Q: The target is Transportin-1, and the binder is a nanobody.

Target sequence: MASNAIISSWLIVVFSSVPVGADMQPYVGLVLNNLVEIINRPNTPKTLLENTAITIGRLGYVCPQEVSPMLQQFIRPWCTSLRNIRDNEEKDSAFRGICMMIGVNPAGVVQDFIFFCDAVASWVSPKDDLRDMFYKILHGFKDQVGEENWQQFSEQFPPLLKERLSACYGV

Starting nanobody: QVQLQESGGGLVQAGGSLRLSCAASGSILGKSSATWYRQAPGKQREWVATMLPFGLIEYASSVEGRFTLSRDNAKNTVYLQMNSLKPEDTAVYYCNLLYRYTDYWGQGTQVTVSS

Here is the predicted structure of the unmutated complex.
């Protein structure tokens, strides 16, 4: 726990401040496995969860093909940790990464799609291009399942979430 | 309270088949996303397949073509038909229902595939 937390904190700092390019591909799997273990760990401190989620998102922005296969394993704690932070540049970069990962592996978010929707709705004022990424994902899912099935699916959403998604994204 | 009970696990030779069942106590199955996960000793829990309330199904690539997820709302039961089983499929299989942010889990059923 202390050694894992120290290693992961160091990796979060390194990836947060240094661009991750294609040359990092041999290391991505190892780093990702550690980050996914941390974000799923019970009783993890809030700051560590948030930093871990941001790092996973940024890694997914640079290497979406390599990270997206693990989407099912981290998407729920990822969404629940980042929905609680204010709009900022770190959140912006992380959400761009998650959108790219979903674009590569949309099946990976299906089991927890309501949590993704909730995280999207937590944004107050996303930048226009990020808003368009959210729009494409939400409408892509709605179009894939059809209007009737979307209505049936969205009936499980809490009323406030339904209202925000409709008002902000037309779904 | 919704409670889930998995059954149908056991020992089977490679190439064989098993059908897992997940019986829910309560009538939320038709409104829930139903998911099977599995966990082998020393490994992280692995997503296997999910069915949305309206019947869209997604499978992990490692099981697609071999496993079939289905449900019977009248019996309030979800099924996982597992064909062409491999030793790598050996794990405890867990049923999950997700309804309005709340997870409901079973205790798990052991599947062992011998070579």
């Amino acid at each position: 726990m202390a050694s894992n937390a120290i290693i992961s904190s160091w990796l979060i700092v390194v990836f947060s401040s240094v661009p991750v390019g294609a040359d990092m591909q041999p290391y991505v799997g190892l780093v990702l496995n550690n980050l996914v273990e941390i974000i799923n760990r019970p009783n993890t401190p809030k700051t560590l969860l948030e930093n871990t989620a941001i790092t996973i998102g940024r890694l997914g922005y640079v290497c979406p093909q390599e990270v997206s296969p693990m989407l099912q394993q981290f998407i729920r704690p990822w969404c629940t940790s980042l929905r609680n932070i204010r709009d900022n540049e770190e959140k912006d970069s992380a959400f761009r990464g998650i959108c790219m990962m979903i674009g590569v592996n949309p099946a990976g978010v299906v089991q927890d799609f309501i949590f993704f929707c909730d995280a999207v709705a937590s944004w107050v004022s996303p930048k226009d291009d990020l808003r368009d990424m959210f729009y494409k994902i939400l409408h892509g899912f709605k179009d894939q399942v059809g209007e009737e099935n979307w209505q049936q699916f969205s009936e499980q959403f809490p009323p406030l979430l339904k209202e925000r998604l409709s008002a902000c994204y037309g779904v | 309270q919704v409670q889930l009970q998995e059954s149908g696990g056991g020992l089977v030779q490679a190439g064989g088949s098993l059908r897992l069942s997940c019986a829910a106590s309560g009538s939320i199955l038709g409104k829930s996303s139903a998911t099977w996960y599995r966990q082998a000793p020393g490994k992280q829990r692995e997503w296997v397949a999910t069915m949305l309330p309206f019947g869209l199904i997604e499978y992990a690539s490692s099981v697609e073509g071999r496993f079939t997820l289905s449900r019977d709302n009248a019996k309030n039961t979800v099924y996982l038909q597992m064909n062409s089983l491999k030793p790598e499929d050996t794990a405890v299989y867990y049923c999950n229902l997700l309804y309005r942010y709340t997870d409901y889990w079973g205790q798990g059923t052991q599947v062992t595939v011998s070579s």

How does this design sit on the target?

A: Its CDR2 loop covers a largely hydrophobic helical surface, with L52, P53 and F54 gathered around the target's F153. In CDR3, L98 and Y101 meet the target's F115, while D103 forms a salt bridge with its R76. Framework residue W47 rests on the target's Q72 and Q111. Numbering runs sequentially along each chain, not by an antibody scheme. All structures and outcomes here come from a structural model, so they are plausible but unmeasured.

Q: What does the first trial, L98->W, do?

A: It is predicted to bind much more weakly. The binder's L98 lies against the target's F115, and with the larger tryptophan no reliable binding arrangement emerges. That leaves no new contacts to explain the loss, and the starting design remains the current lead.

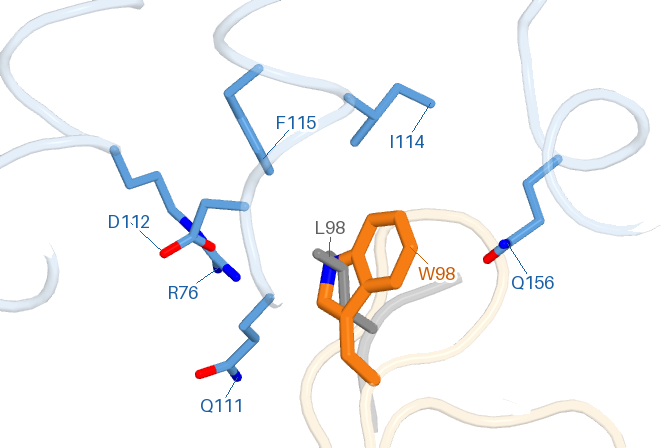
L98->W near the target's I114, F115 and Q156, with the old side chain gray, the new one orange and target residues blue. In every panel, a dashed line is a polar contact in that particular model; the discussion ignores those that don't recur across predictions.

Q: How about L52->R + F54->L in CDR2?

A: The pair is expected to hurt badly, and no convincing complex forms. L52 normally sits among the target's V110, F141 and F153, while F54 covers its V145, N149 and F153. A charge in these oily surroundings could be costly, as could losing the ring, but the trial cannot separate the two.

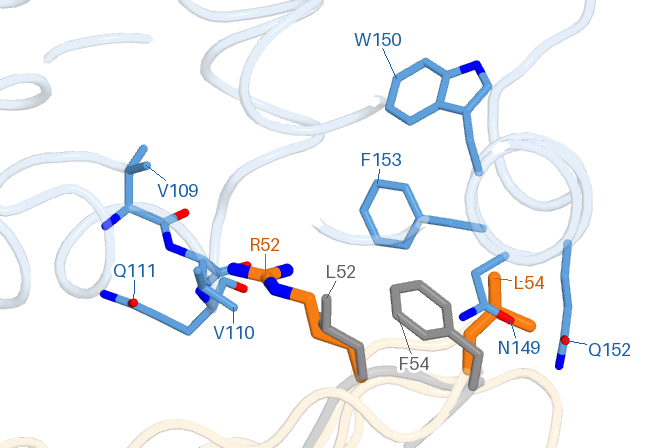
L52->R + F54->L laid onto the earlier design's pose, near the target's V110, N149 and F153.

Q: And K31->S + F54->N?

A: This variant is predicted to bind far more weakly, with its placement uncertain. K31 in CDR1 only grazes the target's Q156, whereas F54 is well packed. Putting a small polar amide in place of that ring seems the likelier cause, though neither change is tested alone.

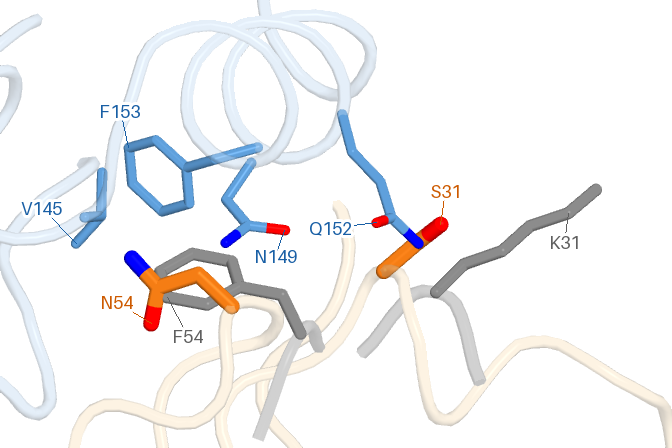
K31->S + F54->N, with the target's V145, N149, Q152 and F153.

Q: What comes of L52->F + Y101->H?

A: Much weaker binding is predicted, without a dependable pose. The binder's Y101 lies against the target's I114, F115, D118 and P158 and hydrogen-bonds to D118. Histidine is shorter and may not reproduce that fit, while phenylalanine at 52 may crowd the target's F141 and F153.

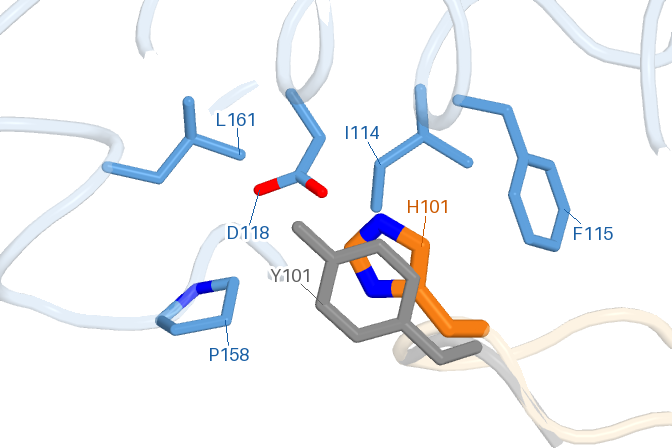
Y101->H beside the target's I114, F115, D118 and P158.

Q: What about L52->M + R100->L?

A: The prediction is essentially unchanged, so the starting design stays the current lead. Methionine, flexible and nonpolar, keeps leucine's contacts with the target's V110, F141 and F153. In CDR3, leucine leans on the target's Q156 as arginine does, suggesting the charge matters little in this particular design. The binder's F54 also reaches the target's F141, with no net benefit.

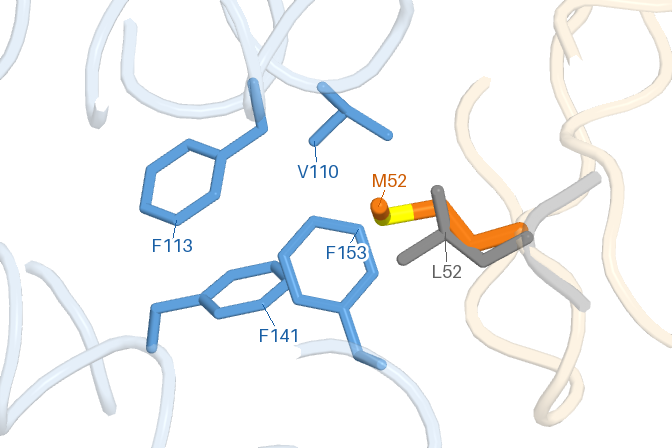
L52->M among the target's V110, F113, F141 and F153.

Q: How does G30->D + Y101->S fare?

A: It is expected to hurt. Binder position 30 in CDR1 skims the target's Q152 either way. Serine at 101 loses the hydrogen bond to the target's D118 and only brushes I114 and F115. Losing that packing with nothing gained elsewhere may explain the decline, though the aspartate could contribute.

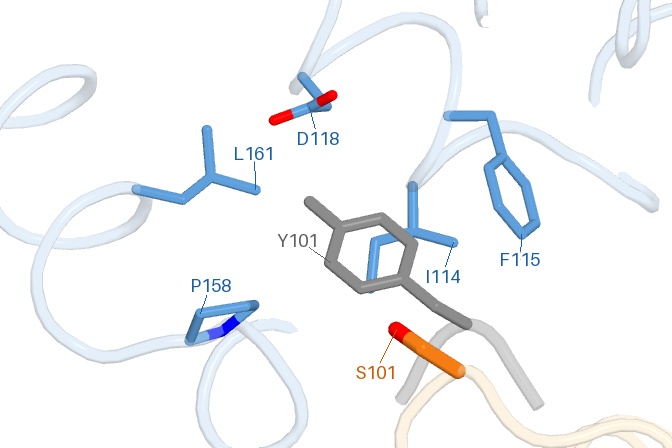
Y101->S near the target's I114, F115, D118 and P158.

Q: What happens with L98->Y + Y101->F?

A: These CDR3 changes are predicted to weaken binding sharply, leaving no trustworthy complex. Both positions border the target's F115. One gains a ring and a hydroxyl, while the other loses the hydroxyl suited to bonding with the target's D118. The contacts cannot say which matters.

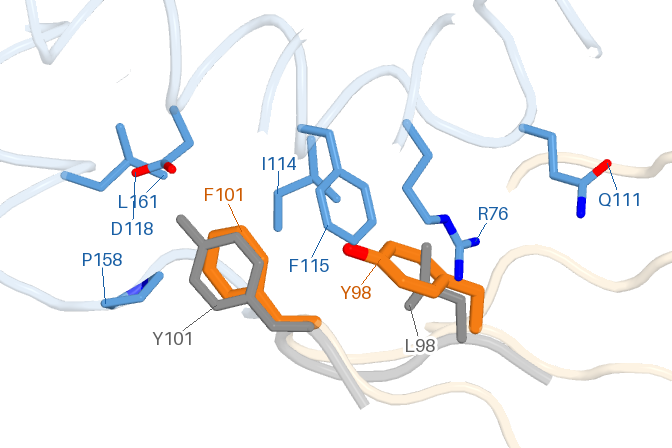
L98->Y + Y101->F, with the target's R76, I114, F115 and D118.

Q: And S33->N + L98->W?

A: This design is predicted to bind more tightly and becomes the current lead. In CDR1, S33 only grazes the target's F153 and Q156, but the longer asparagine hydrogen-bonds to Q156. W98 extends leucine's contact with the target's F115 to I114 and Q156. Elsewhere, the binder's Y37 gains a hydrogen bond to the target's R76, Q44 meets its N40 and P53 meets its Q156. The binder's L52 lets go of the target's V110 and F141, and E58 leaves its A107.

Since L98->W alone is expected to hurt, asparagine may support an arrangement that accommodates the large ring. Whether S33->N would help by itself is unknown.

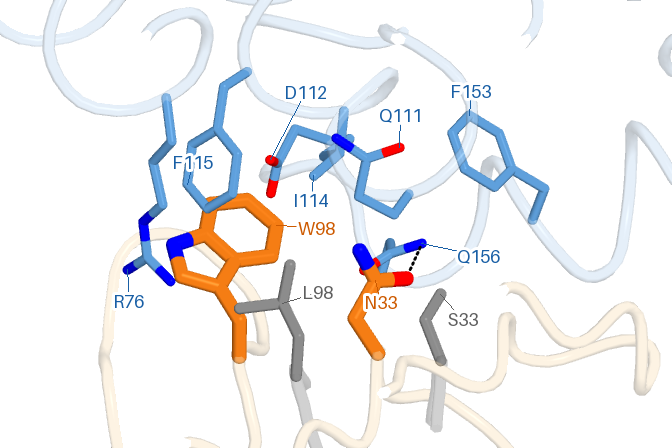
S33->N + L98->W, with the target's I114, F115, F153 and Q156.

Q: On that design, what does E58->I + Y101->A do?

A: It is expected to help, and both changes enter the current lead. In CDR2, isoleucine keeps glutamate's contact with the target's V110 and adds Q111, plausibly because a nonpolar side chain suits a neighbouring valine better than a charge does. Alanine at 101 gives up the target's D118 but still touches P158, so the tyrosine's hydrogen bond is dispensable here. The binder's N96 gains a hydrogen bond to the target's R76, while R100 loses its packing against Q156. Neither change can take the credit alone.

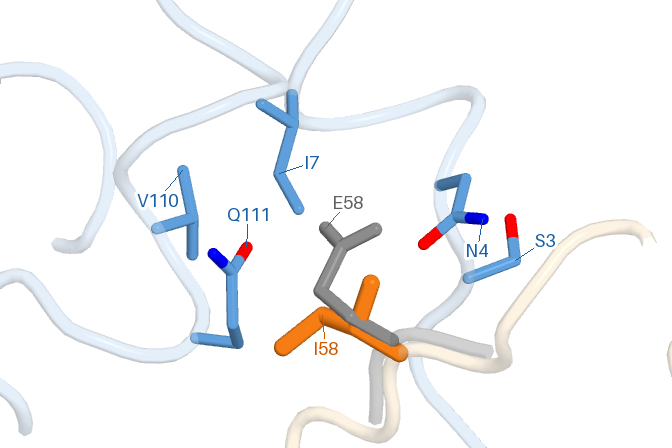
E58->I near the target's V110 and Q111.

Q: What about L56->E + A101->S?

A: The variant is predicted to bind much more weakly, and its position on the target is unresolved. L56 in CDR2 is only marginally in contact with the target's V110, and A101 sits against its P158. Both changes put polar groups beside nonpolar surface, which may be unfavourable, but such light contacts do not clearly explain so large a loss.

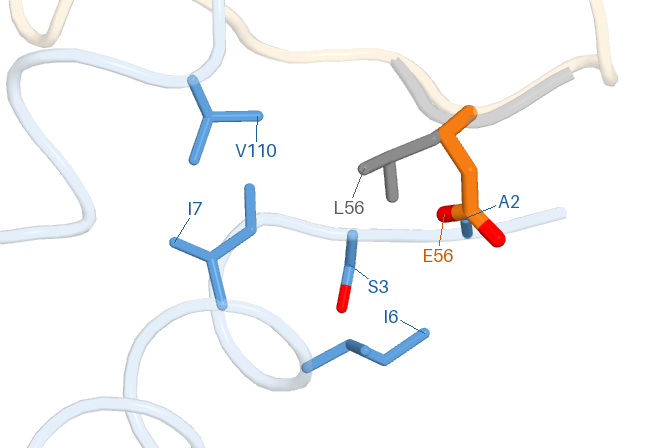
L56->E laid onto the earlier design's pose, near the target's I6, I7 and V110.

Q: How does A101->K do by itself?

A: It is expected to hurt greatly, with no credible complex. Although the target's acidic D118 is nearby, alanine's actual contact is with the nonpolar P158. A long, charged side chain apparently suits this spot poorly.

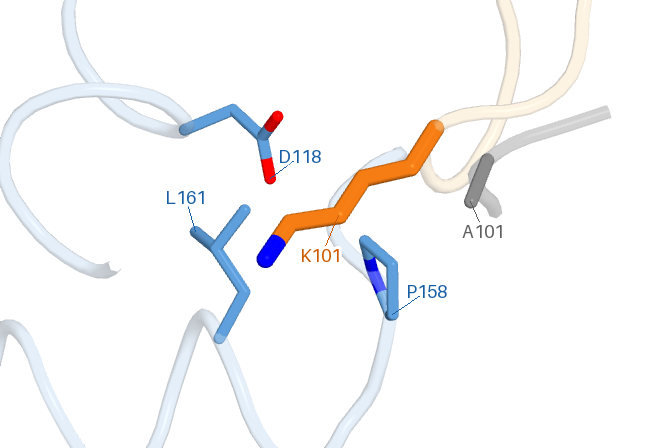
A101->K laid onto the earlier design's pose, near the target's D118, P158 and L161.

Q: And P53->V?

A: Tighter binding is predicted, making this the current lead. Valine keeps proline's contacts with the target's F153 and Q156 and adds Q152. The binder's W98 now reaches the target's F157, while F54 gives up a contact with Q152. This single change earns the credit, perhaps because the branched side chain fits the helix surface better or because removing proline frees the CDR2 backbone.

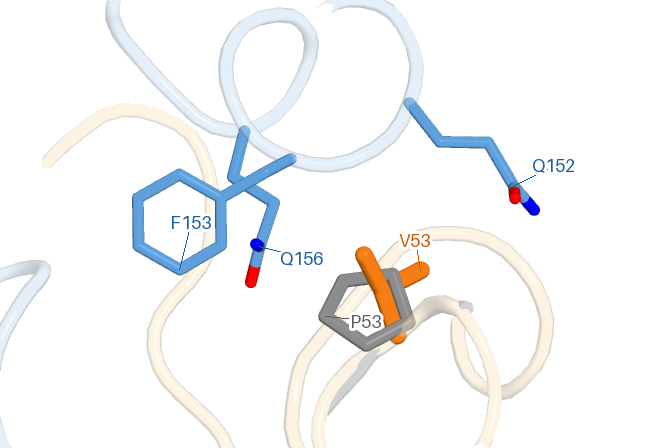
P53->V against the target's Q152, F153 and Q156.

Q: What is the result of N96->H + D103->S?

A: Binding is predicted to be far weaker, and no reliable pose is found. In the current lead, both CDR3 residues hold the target's R76, N96 by a hydrogen bond and D103 by a salt bridge. Removing the negative charge while replacing the amide with a ring probably undoes that anchor, though their separate roles are untested.

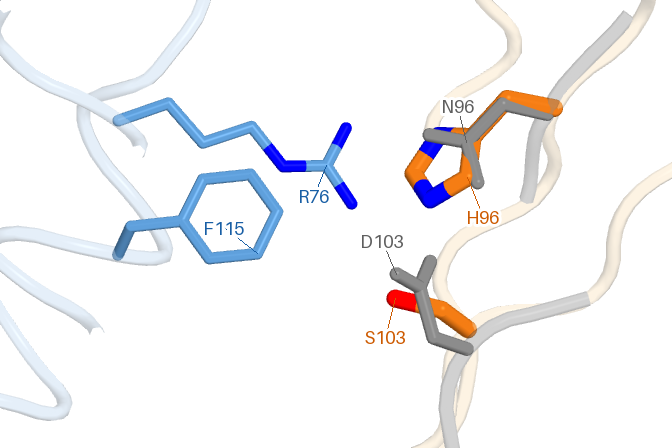
N96->H + D103->S laid onto the earlier design's pose, near the target's R76 and F115.

Q: How about S32->D + F54->Q?

A: This pair is expected to hurt severely, leaving the complex ill defined. S32 in CDR1 just brushes the target's Q156, while F54 covers its V145, N149 and F153. Leucine, asparagine and glutamine at 54 all accompany large predicted losses, which suggests the aromatic ring matters, although each comes with a second change.

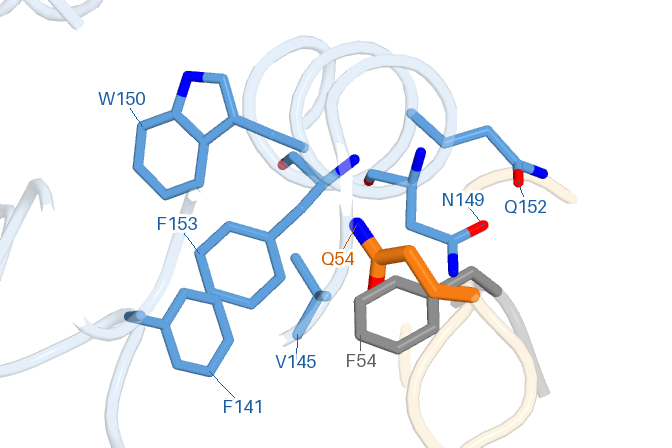
F54->Q laid onto the earlier design's pose, near the target's V145, N149 and F153.

Q: What does L56->Q + R100->G do?

A: It is predicted to bind much more weakly, and the nanobody shifts. In the current lead, R100 forms a salt bridge with the target's E155, hydrogen-bonds to the backbone of E155, Q156 and F157, and lies against Q156 and F157. Glycine retains only a hydrogen bond from its backbone to Q156. Binder position 56 moves from grazing the target's V110 to grazing Q144 and V145.

The binder's T35 and Y37 pick up the target's Q111, but hydrogen bonds are lost between N33's backbone and the target's Q156, Y37 and its R76, and Q44 and its E37 backbone. Arginine appears more important here than in the starting design, where it is less engaged, though L56->Q may share the blame.

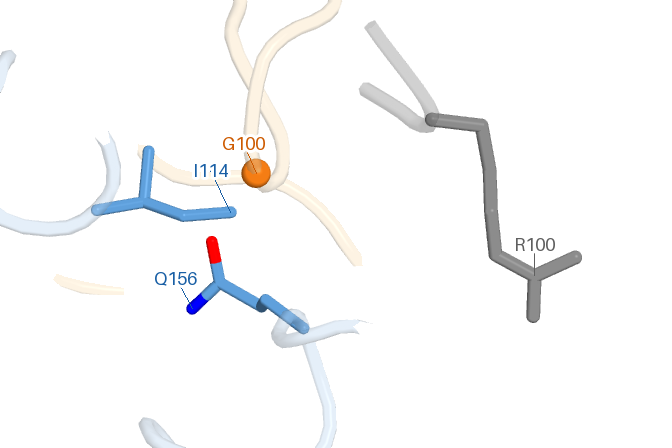
R100->G with the old binder laid onto the new pose, near the target's I114 and Q156.

Q: Which design is best overall?

A: The one carrying S33->N + P53->V + E58->I + L98->W + Y101->A. It is predicted to bind much more tightly than the start, with a confidently modelled interface.

Final nanobody: QVQLQESGGGLVQAGGSLRLSCAASGSILGKSNATWYRQAPGKQREWVATMLVFGLIIYASSVEGRFTLSRDNAKNTVYLQMNSLKPEDTAVYYCNLWYRATDYWGQGTQVTVSS

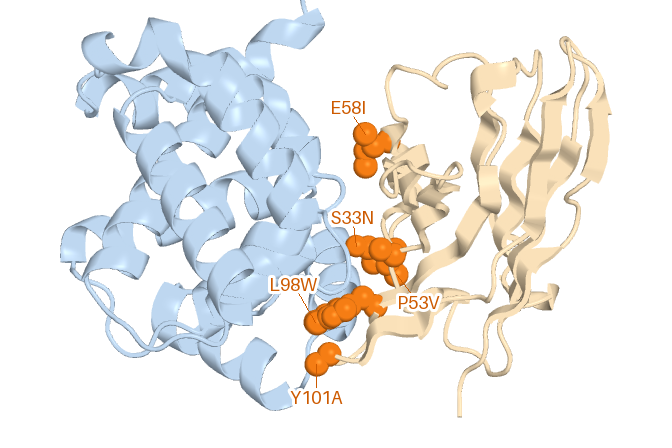
The whole final complex, with the target pale blue, the binder pale orange and side chains that differ from the start as orange spheres.

Q: What does this target want from a binder?

A: The predictions favor nonpolar packing supported by specific polar anchors. The packing comes from the binder's V53 and aromatic F54 around the target's F153, I58 by its V110, and W98 across its I114, F115 and F157, with that tryptophan favored only alongside N33. The binder's W47 and T50 cover the target's Q111, and a small alanine at 101 suffices against its P158.

For anchors, the predictions favor the binder's Y37, N96 and acidic D103 around the target's R76, N33 bonding to its Q156, and basic R100 engaging E155 through F157. They argue against lysine at binder position 101 and, less certainly because those changes come in pairs, against losing the ring at 54, adding charge or bulk at 52, making 56 polar, or stripping away the partners of the target's R76 and E155.